# Fitting a nanobody to a helical site on glycyl-tRNA synthetase

A helix that carries glutamates beside exposed hydrophobic side chains poses a chemical problem: a binder has to cover the nonpolar surface while leaving the carboxylates with water or other polar partners. Here that surface belongs to the alpha subunit of glycyl-tRNA synthetase from Gammaproteobacteria, possibly a single domain of it. All structures and binding effects described are computed, and none has been measured.

Target sequence: MALTDNPEVNALIDRLCAEGCTVVQEYILALESGTEHPAYAHLDTAGRRLLLAELRAIMAVYESQG

Starting nanobody: QVQLVESGGGSVQAGGSLRLSCAASGNISRTNVYGWFRQAPGKEREGVAALFSSISLTYYADSVKGRFTVSLDNAKNTVYLQMNSLKPEDTALYYCAALRYTGYANVMDDSSYNYWGQGTQVTVSA

Folding the sequences together gives this model.
């Protein structure tokens, strides 16, 4: 099931989530801080906003079940 | 329950170098970012450098890019700030800080950090 309408963002979400919750939290922090990282350097502003929103939603579900 | 102890501060002439250390202890396995901050007399505390502990990412304030390098020695649980080509405007009290993500945060915003050291003074004379 696709998480977003952007296939590039969906593939990246899958890779980042496979690395674990601590890694996902650090990518969220990097995106929130406006920091460049090779993992998302190819995404434009809209793609990065979409990535951030989805990673936040994933972490929110995980923490609410906790 | 993270303790941070800075060391390595001192006085140096412009153009010189110093290396600050920040020994981290306690429950450090969940620390996401280590940050270095500084506060010069009469100024607000500002972010200098940040190091993400798991994704191997560093971030620097524009004023220190190319001169300062942050690093982590996992075996010693010690964060370093190598400061080269020091200028009088780098004079400040330098703090080490640790961030555990609990919601929205900005790694250069001191309000995002949970744990703080006592600071170490760096004085750069002309």
């Amino acid at each position: 099931m696709a998480l977003t309408d952007n296939p590039e963002v969906n593939a990246l979400i899958d890779r980042l989530c496979a690395e674990g919750c601590t890694v996902v939290q650090e990518y969220i922090l990097a995106l929130e801080s406006g920091t460049e990282h090779p993992a998302y350097a190819h995404l434009d502003t809209a793609g990065r906003r979409l990535l951030l929103a989805e990673l936040r939603a994933i972490m929110a579900v995980y923490e609410s079940q906790g | 329950q993270v303790q941070l102890v800075e060391s390595g501060g001192g006085s140096v002439q412009a153009g010189g170098s110093l290396r600050l250390s920040c020994a981290a202890s306690g429950n450090i396995s969940r620390t996401n970012v280590y940050g270095w901050f500084r506060q010069a007399p009469g100024k607000e505390r500002e972010g200098v450098a940040a190091l993400f502990s798991s994704i191997s990412l560093t971030y620097y304030a524009d004023s220190v890019k190319g001169r300062f390098t942050v690093s982590l020695d996992n075996a010693k649980n010690t964060v370093y700030l190598q400061m080269n080509s020091l200028k009088p405007e780098d004079t400040a009290l330098y703090y080490c800080a640790a961030l555990r993500y609990t919601g929205y945060a900005n790694v250069m915003d001191d309000s995002s950090y949970n744990y703080w050291g006592q600071g170490t003074q760096v004085t750069v004379s002309a």

Numbering is sequential along each chain and follows no antibody scheme. Every substitution is made in the nanobody, and each trial is compared with the reference, the best design up to that point.

## Trial 1: Tyr104 to Thr and Ala105 to Ile

In CDR3, Tyr104 rests against target Glu32, and Ala105 makes a backbone hydrogen bond to it. With Thr and Ile in their places, the design ranks lower. No dependable bound structure emerges, though adjacent β-branched residues may distort this stretch of loop.

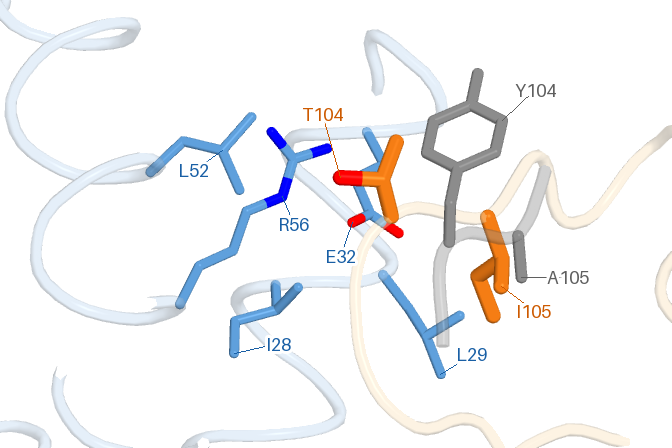
Tyr104 to Thr and Ala105 to Ile, overlaid on the reference pose, with old side chains gray, new ones orange, and target residues including Leu29, Glu32 and Arg56 blue. Here and below, any dashes link polar atoms that lie close in one sampled model; some don't hold up in repeat predictions, and the text doesn't count them.

## Trial 2: Ser53 to Tyr and Leu57 to Arg

Both substitutions enlarge side chains in CDR2, where Ser53 hydrogen-bonds to target Glu26 and Leu57 lies against target Thr35 and His37. Predicted affinity decreases sharply. The model cannot place the variant with confidence; crowding at either position is a possible cause.

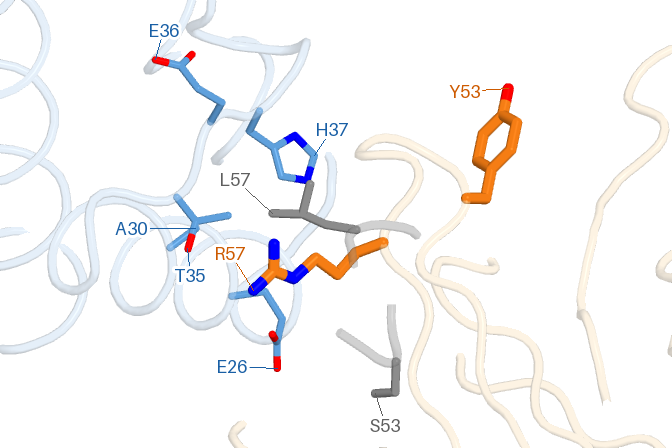
Ser53 to Tyr and Leu57 to Arg near target Glu26, Thr35 and His37.

## Trial 3: Ala105 to Gln

Glutamine gives a longer, polar side chain to position 105, where alanine has only its backbone hydrogen bond to target Glu32. The ranking is essentially unchanged, and the starting design remains the reference. The bond persists, but the glutamine finds no new partner. Binder Ile55 loses contact with target Val23, and binder Val107 loses its backbone bond to target Ser33.

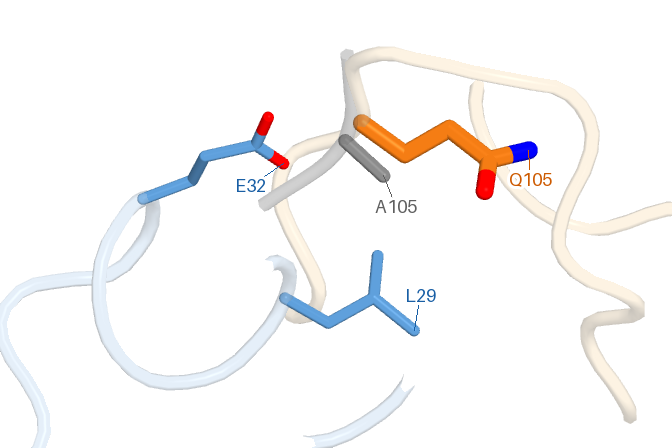
Ala105 to Gln beside target Leu29 and Glu32.

## Trial 4: Asn32 to Arg and Asn106 to His

Asn32 in CDR1 touches target Glu26 and Leu29, while Asn106 in CDR3 touches target Ser33. The variant ranks higher and becomes the reference. Arg32 keeps the old contacts, extends to target Thr22 and Gln25, and hydrogen-bonds to the latter. His106 adds a hydrogen bond to the backbone of target Ser33. Greater reach plausibly helps at both positions, but their contributions cannot be separated.

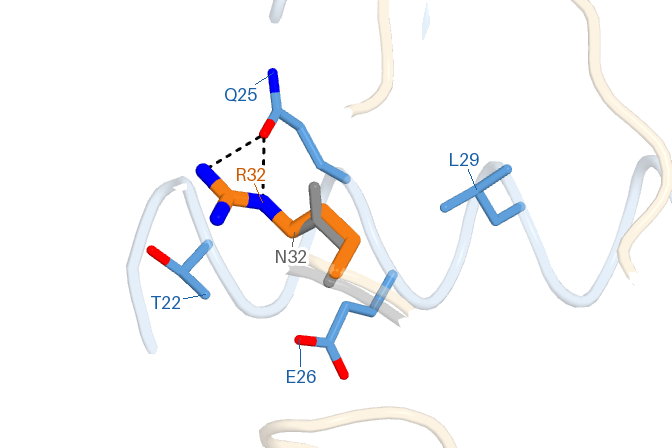
Asn32 to Arg among target Thr22, Gln25, Glu26 and Leu29.

## Trial 5: Ser53 to Arg and Tyr101 to Phe

Ser53 hydrogen-bonds to target Glu26. Tyr101 in CDR3 covers target Gln25, Ile28 and Leu29, and both touches and hydrogen-bonds to target Glu32. Predicted affinity increases, so both substitutions are kept.

Phe101 retains the packing except at target Glu32, and Arg53 has a backbone hydrogen bond to target Glu26. Binder Arg32 trades its bond to target Gln25 for a salt bridge with target Glu26. Extra positive charge may suit this acidic surface, or the ring may sit better without a hydroxyl to desolvate.

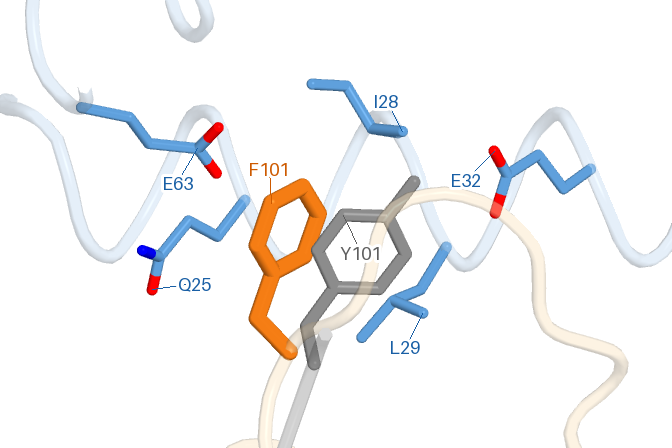
Tyr101 to Phe near target Gln25, Ile28, Leu29 and Glu32.

## Trial 6: Ala105 to Gln

Ala105 still meets the target only through a backbone hydrogen bond to Glu32. With glutamine, the model finds the nanobody more likely to bind, and this becomes the reference. Gln105 keeps the bond and leans on target Leu29, while binder Tyr104 gains a backbone bond to target Glu32. The same substitution is neutral in trial 3, which suggests that the intervening changes position the loop to use the longer side chain.

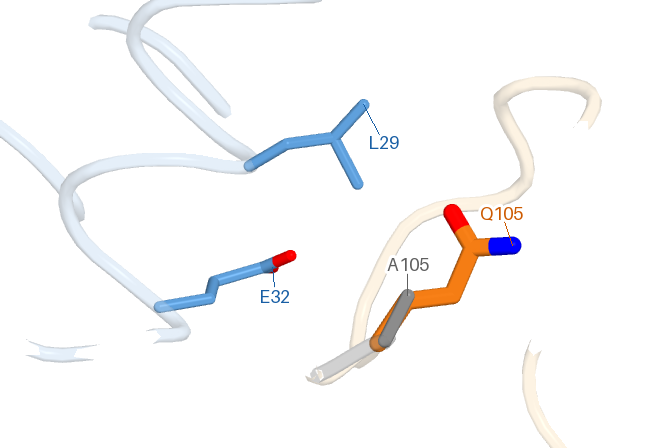
Ala105 to Gln with target Leu29 and Glu32.

## Trial 7: Ser54 to Leu and Gln105 to Pro

Ser54 in CDR2 holds target Glu26 through backbone and side-chain hydrogen bonds; Gln105 touches target Leu29 and bonds to target Glu32. This pair ranks far lower, with no reliable pose. Leucine has no hydroxyl and proline no backbone NH, so either could deprive a target glutamate of a hydrogen-bond donor.

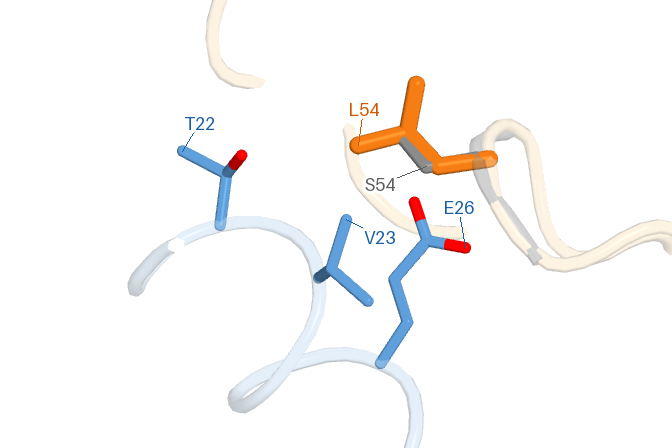
Ser54 to Leu near target Thr22, Val23 and Glu26.

## Trial 8: Arg32 to Lys and Ile55 to Val

Arg32 spans target Thr22, Gln25 and Leu29 and pairs with target Glu26. Ile55 in CDR2 sits among target Val23, Glu26, Tyr27 and His37. These conservative substitutions bring a large decrease in predicted affinity.

Lys32 hydrogen-bonds to target Gln25 but forms no salt bridge, and Val55 loses target His37. Hydrogen bonds from binder Arg53, Tyr104 and His106 also disappear, although binder Gly103 gains one to target Arg56. Slightly shorter side chains seem to shift the whole interface.

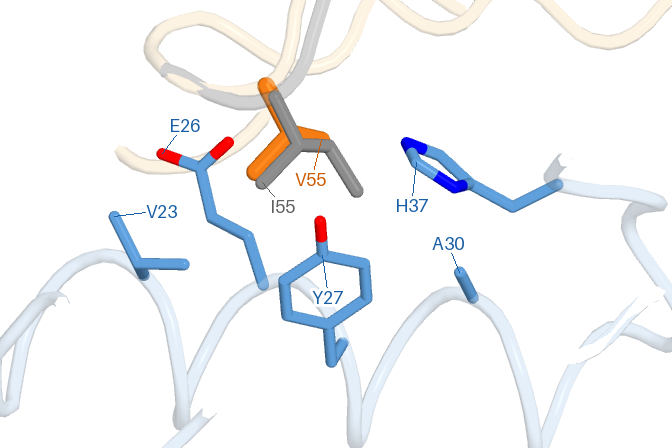
Ile55 to Val among target Val23, Glu26, Tyr27 and His37.

## Trial 9: Arg32 to Lys and Leu57 to Ile

Lysine again replaces the arginine paired with target Glu26, now alongside a change at Leu57, which touches target His37. The design ranks lower. Lys32 lacks the salt bridge and the contact with target Thr22, whereas Ile57 reaches both target Thr35 and His37. The lost contacts make lysine the likelier cause, though it is never tested alone.

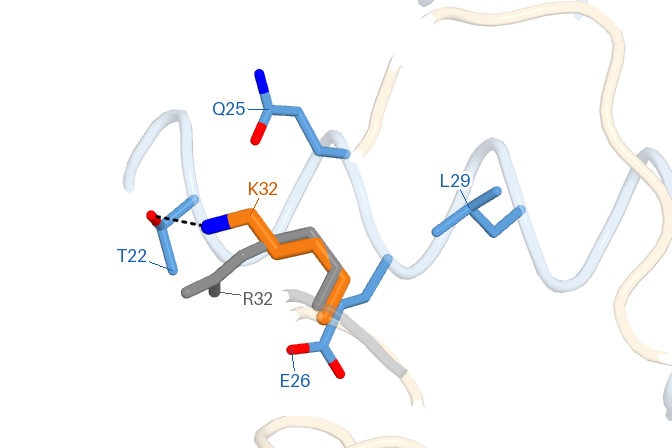
Arg32 to Lys beside target Thr22, Gln25, Glu26 and Leu29.

## Trial 10: Tyr104 to Trp

Tyr104 lies against target Arg56 and makes a backbone hydrogen bond to target Glu32. With tryptophan, predicted affinity stays about level, and the reference keeps tyrosine. Trp104 makes the same contacts, so either aromatic face appears to serve against the arginine.

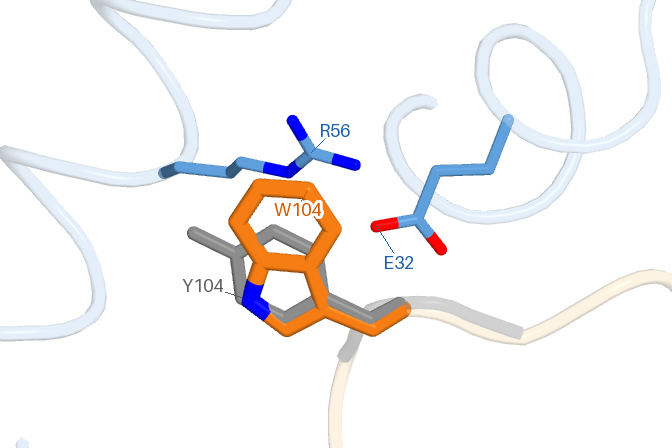
Tyr104 to Trp near target Glu32 and Arg56.

## Trial 11: Arg32 to Asp and Phe52 to Tyr

Arg32 forms the salt bridge with target Glu26, and Phe52 in CDR2 covers target Glu26, Leu29 and Ala30. By the model, the variant is much less likely to bind, and its placement is uncertain. Repulsion between the new aspartate and target Glu26 is a plausible reason, though burying the tyrosine hydroxyl could also be costly.

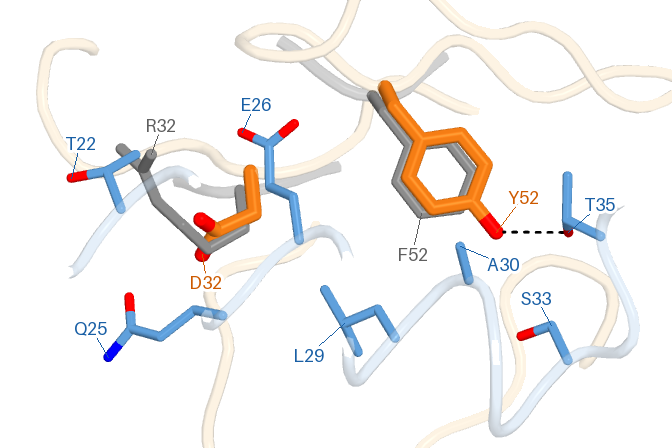
Arg32 to Asp and Phe52 to Tyr around target Gln25, Glu26, Leu29 and Ala30.

## Trial 12: Phe52 to Asp and Phe101 to Tyr

Both phenylalanines touch target Leu29, with Phe52 also against target Glu26 and Ala30, and Phe101 against target Gln25 and Ile28. The variant ranks far below the reference and has no trustworthy pose. Earlier designs accommodate Tyr101, so suspicion falls mainly on Asp52, which would replace a nonpolar ring with a negative charge beside a target glutamate.

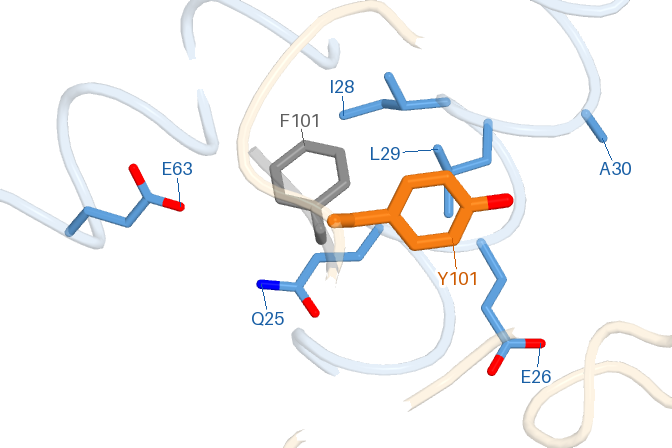
Phe101 to Tyr, overlaid on the reference pose, near target Gln25, Ile28 and Leu29.

## Trial 13: Arg32 to Thr and Ser56 to Gly

Arg32 stretches along the target helix from Thr22 to Leu29, while Ser56 in CDR2 has no lasting target contact. Predicted affinity decreases. Thr32 reaches only target Glu26 and Leu29, and Gly56 stays uninvolved. Binder Arg53 loses its bond to target Glu26, and binder Ile55 loses target His37. Lost reach and charge may be responsible, as may a more flexible CDR2.

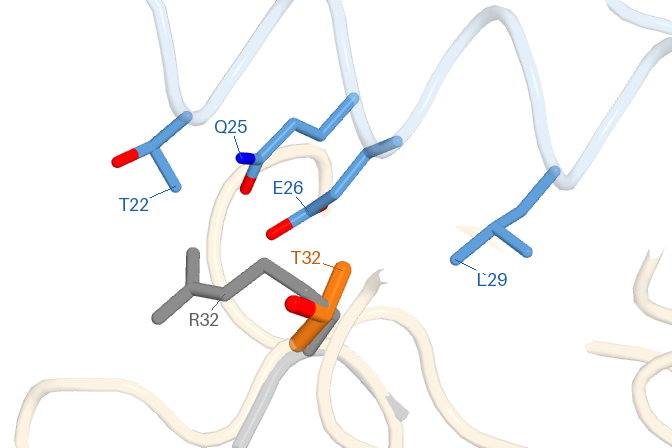
Arg32 to Thr beside target Thr22, Gln25, Glu26 and Leu29.

## Trial 14: Ser54 to Lys and Ile55 to Tyr

Ser54 and Ile55 both hydrogen-bond to target Glu26, and the isoleucine fits against target Val23, Tyr27 and His37. Binding becomes much less likely by the model, which settles on no clear complex. The larger side chains may keep the CDR2 backbone away from the glutamate, and the serine hydroxyl is gone as well.

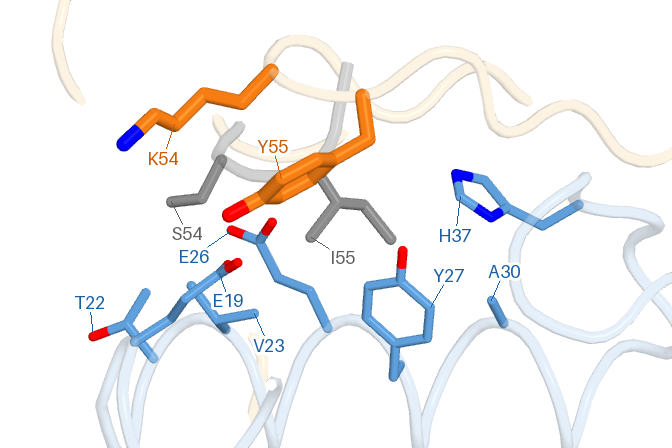
Ser54 to Lys and Ile55 to Tyr near target Val23, Glu26, Tyr27 and His37.

## Trial 15: Phe52 to Trp and Tyr59 to Ser

Phe52 covers target Glu26, Leu29 and Ala30, and Tyr59, farther along CDR2, touches target Thr35. The design ranks higher, and both substitutions carry forward.

Trp52 keeps the old packing, extends to target Thr35 and hydrogen-bonds to the backbone of target Glu26. Ser59 only grazes target Thr35, which binder Leu57 now contacts. Binder Arg32 exchanges its salt bridge for a hydrogen bond to target Gln25, and backbone bonds from binder Arg53 to target Glu26 and binder Ile55 to target His37 lapse. The indole's broader face and NH donor probably outweigh these losses, although Ser59 may contribute.

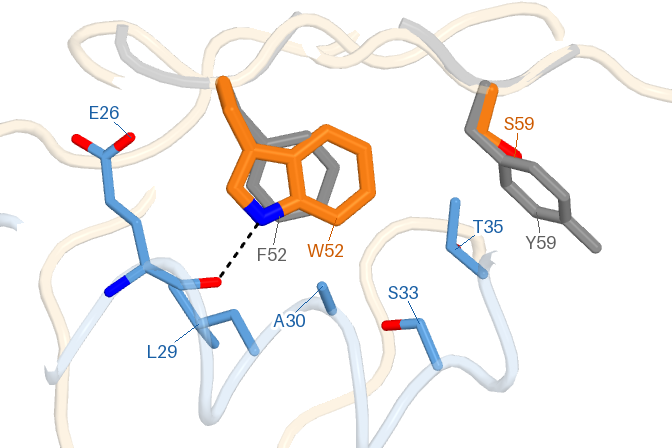
Phe52 to Trp and Tyr59 to Ser with target Glu26, Leu29, Ala30 and Thr35.

## Trial 16: Leu99 to Ile and Tyr104 to Ser

In CDR3, Leu99 touches target Leu29, and Tyr104 engages target Glu32 and Arg56. Predicted affinity decreases steeply. Ile99 still meets target Leu29, but Ser104 hardly reaches either former partner. Polar contacts lost in trial 15 return, including the salt bridge, without rescuing the design. The missing ring is the more evident explanation, though branching at position 99 could matter.

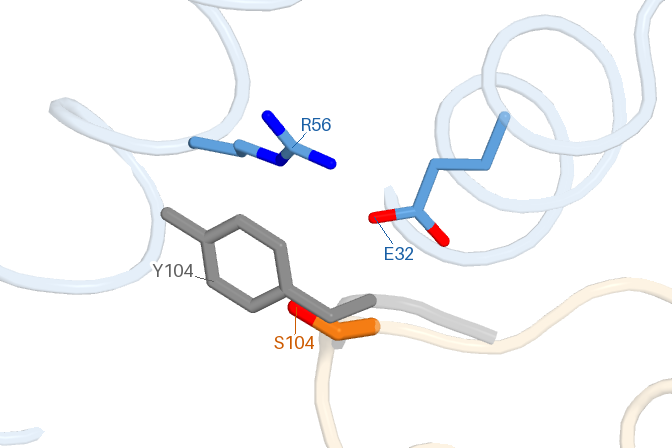
Tyr104 to Ser near target Glu32 and Arg56.

## Trial 17: Phe101 to Ile

Phe101 lies across target Gln25, Ile28 and Leu29. With this substitution alone, the design ranks far lower. Ile101 touches target Gln25, Glu26 and Leu29 but misses Ile28. Binder Arg32 and Gln105 both come away from target Leu29, although binder Val33 now touches it. Hydrophobicity is apparently insufficient here, and the ring's length and flat shape seem to organize the neighboring packing.

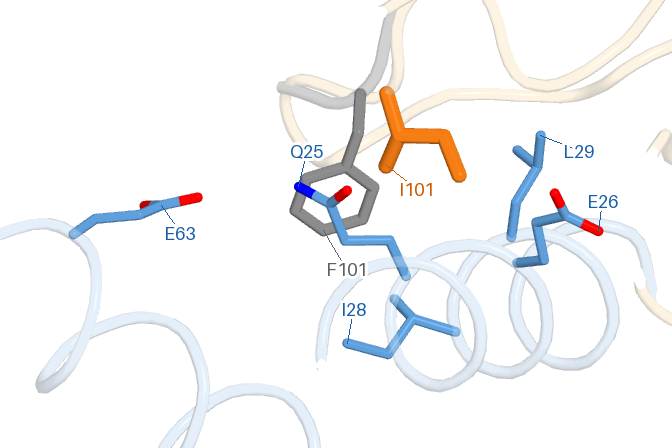
Phe101 to Ile among target Gln25, Glu26, Ile28 and Leu29.

## Trial 18: Ser54 to Tyr and His106 to Ser

Ser54 hydrogen-bonds to target Glu26, while His106 rests on target Ser33 and bonds to its backbone. The model rates this variant far less likely to bind and offers no firm pose to explain why. Every larger residue tried at position 54 accompanies a large drop, which suggests tight space, although each comes with another substitution.

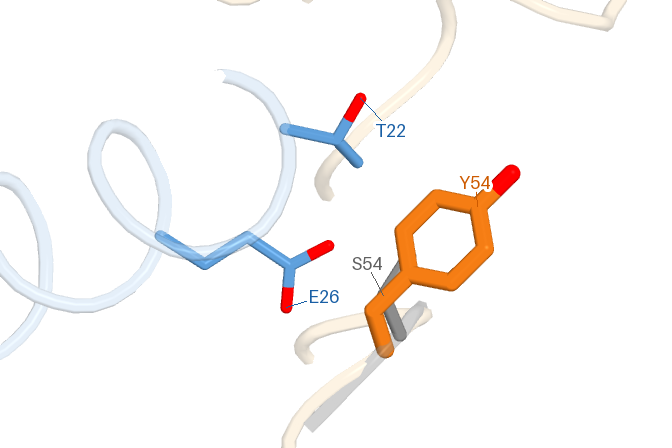
Ser54 to Tyr beside target Thr22 and Glu26.

## The resulting design

The best design overall comes from trial 15 and ranks far higher than the start, with a confidently predicted interface. It carries Asn32 to Arg, Phe52 to Trp, Ser53 to Arg, Tyr59 to Ser, Tyr101 to Phe, Ala105 to Gln and Asn106 to His.

Final sequence: QVQLVESGGGSVQAGGSLRLSCAASGNISRTRVYGWFRQAPGKEREGVAALWRSISLTSYADSVKGRFTVSLDNAKNTVYLQMNSLKPEDTALYYCAALRFTGYQHVMDDSSYNYWGQGTQVTVSA

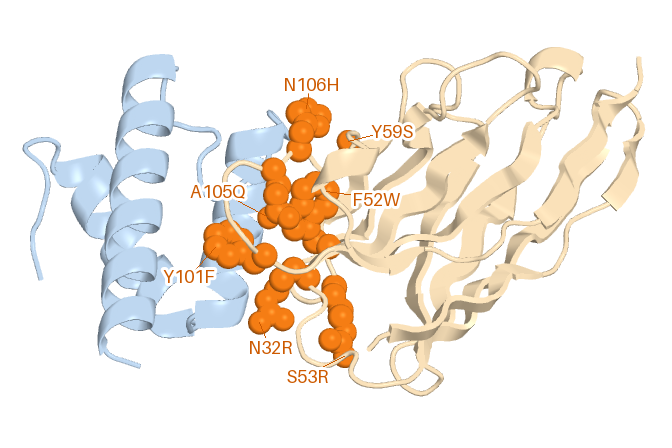
The whole final complex, with the target pale blue, the binder pale orange and side chains that differ from the start as orange spheres.

## What this target wants from a binder

The predictions favor nonpolar packing around target Leu29, flanked by hydrogen bonds to target Glu26, Glu32 and Ser33, many of them involving backbone atoms. On the binder, the clearest single-substitution evidence supports an aromatic ring at 101, either Tyr or Trp at 104, and Gln at 105 when it can reach target Leu29.

Paired substitutions point, less certainly, to a long, cationic Arg at binder position 32, a broad aromatic at 52, a small hydroxyl-bearing Ser at 54, Ile at 55 and a hydrogen-bonding His at 106. Binder Leu57 and Leu99 complete the packing, and Val107 supplies a backbone bond.

The predictions disfavor acidic residues at binder positions 32 and 52, shorter side chains at 32 and 55, bulk at 54, proline at 105, and loss of the ring at 101 or 104. A salt bridge to target Glu26 appears dispensable, and in these models it does not make up for lost aromatic packing.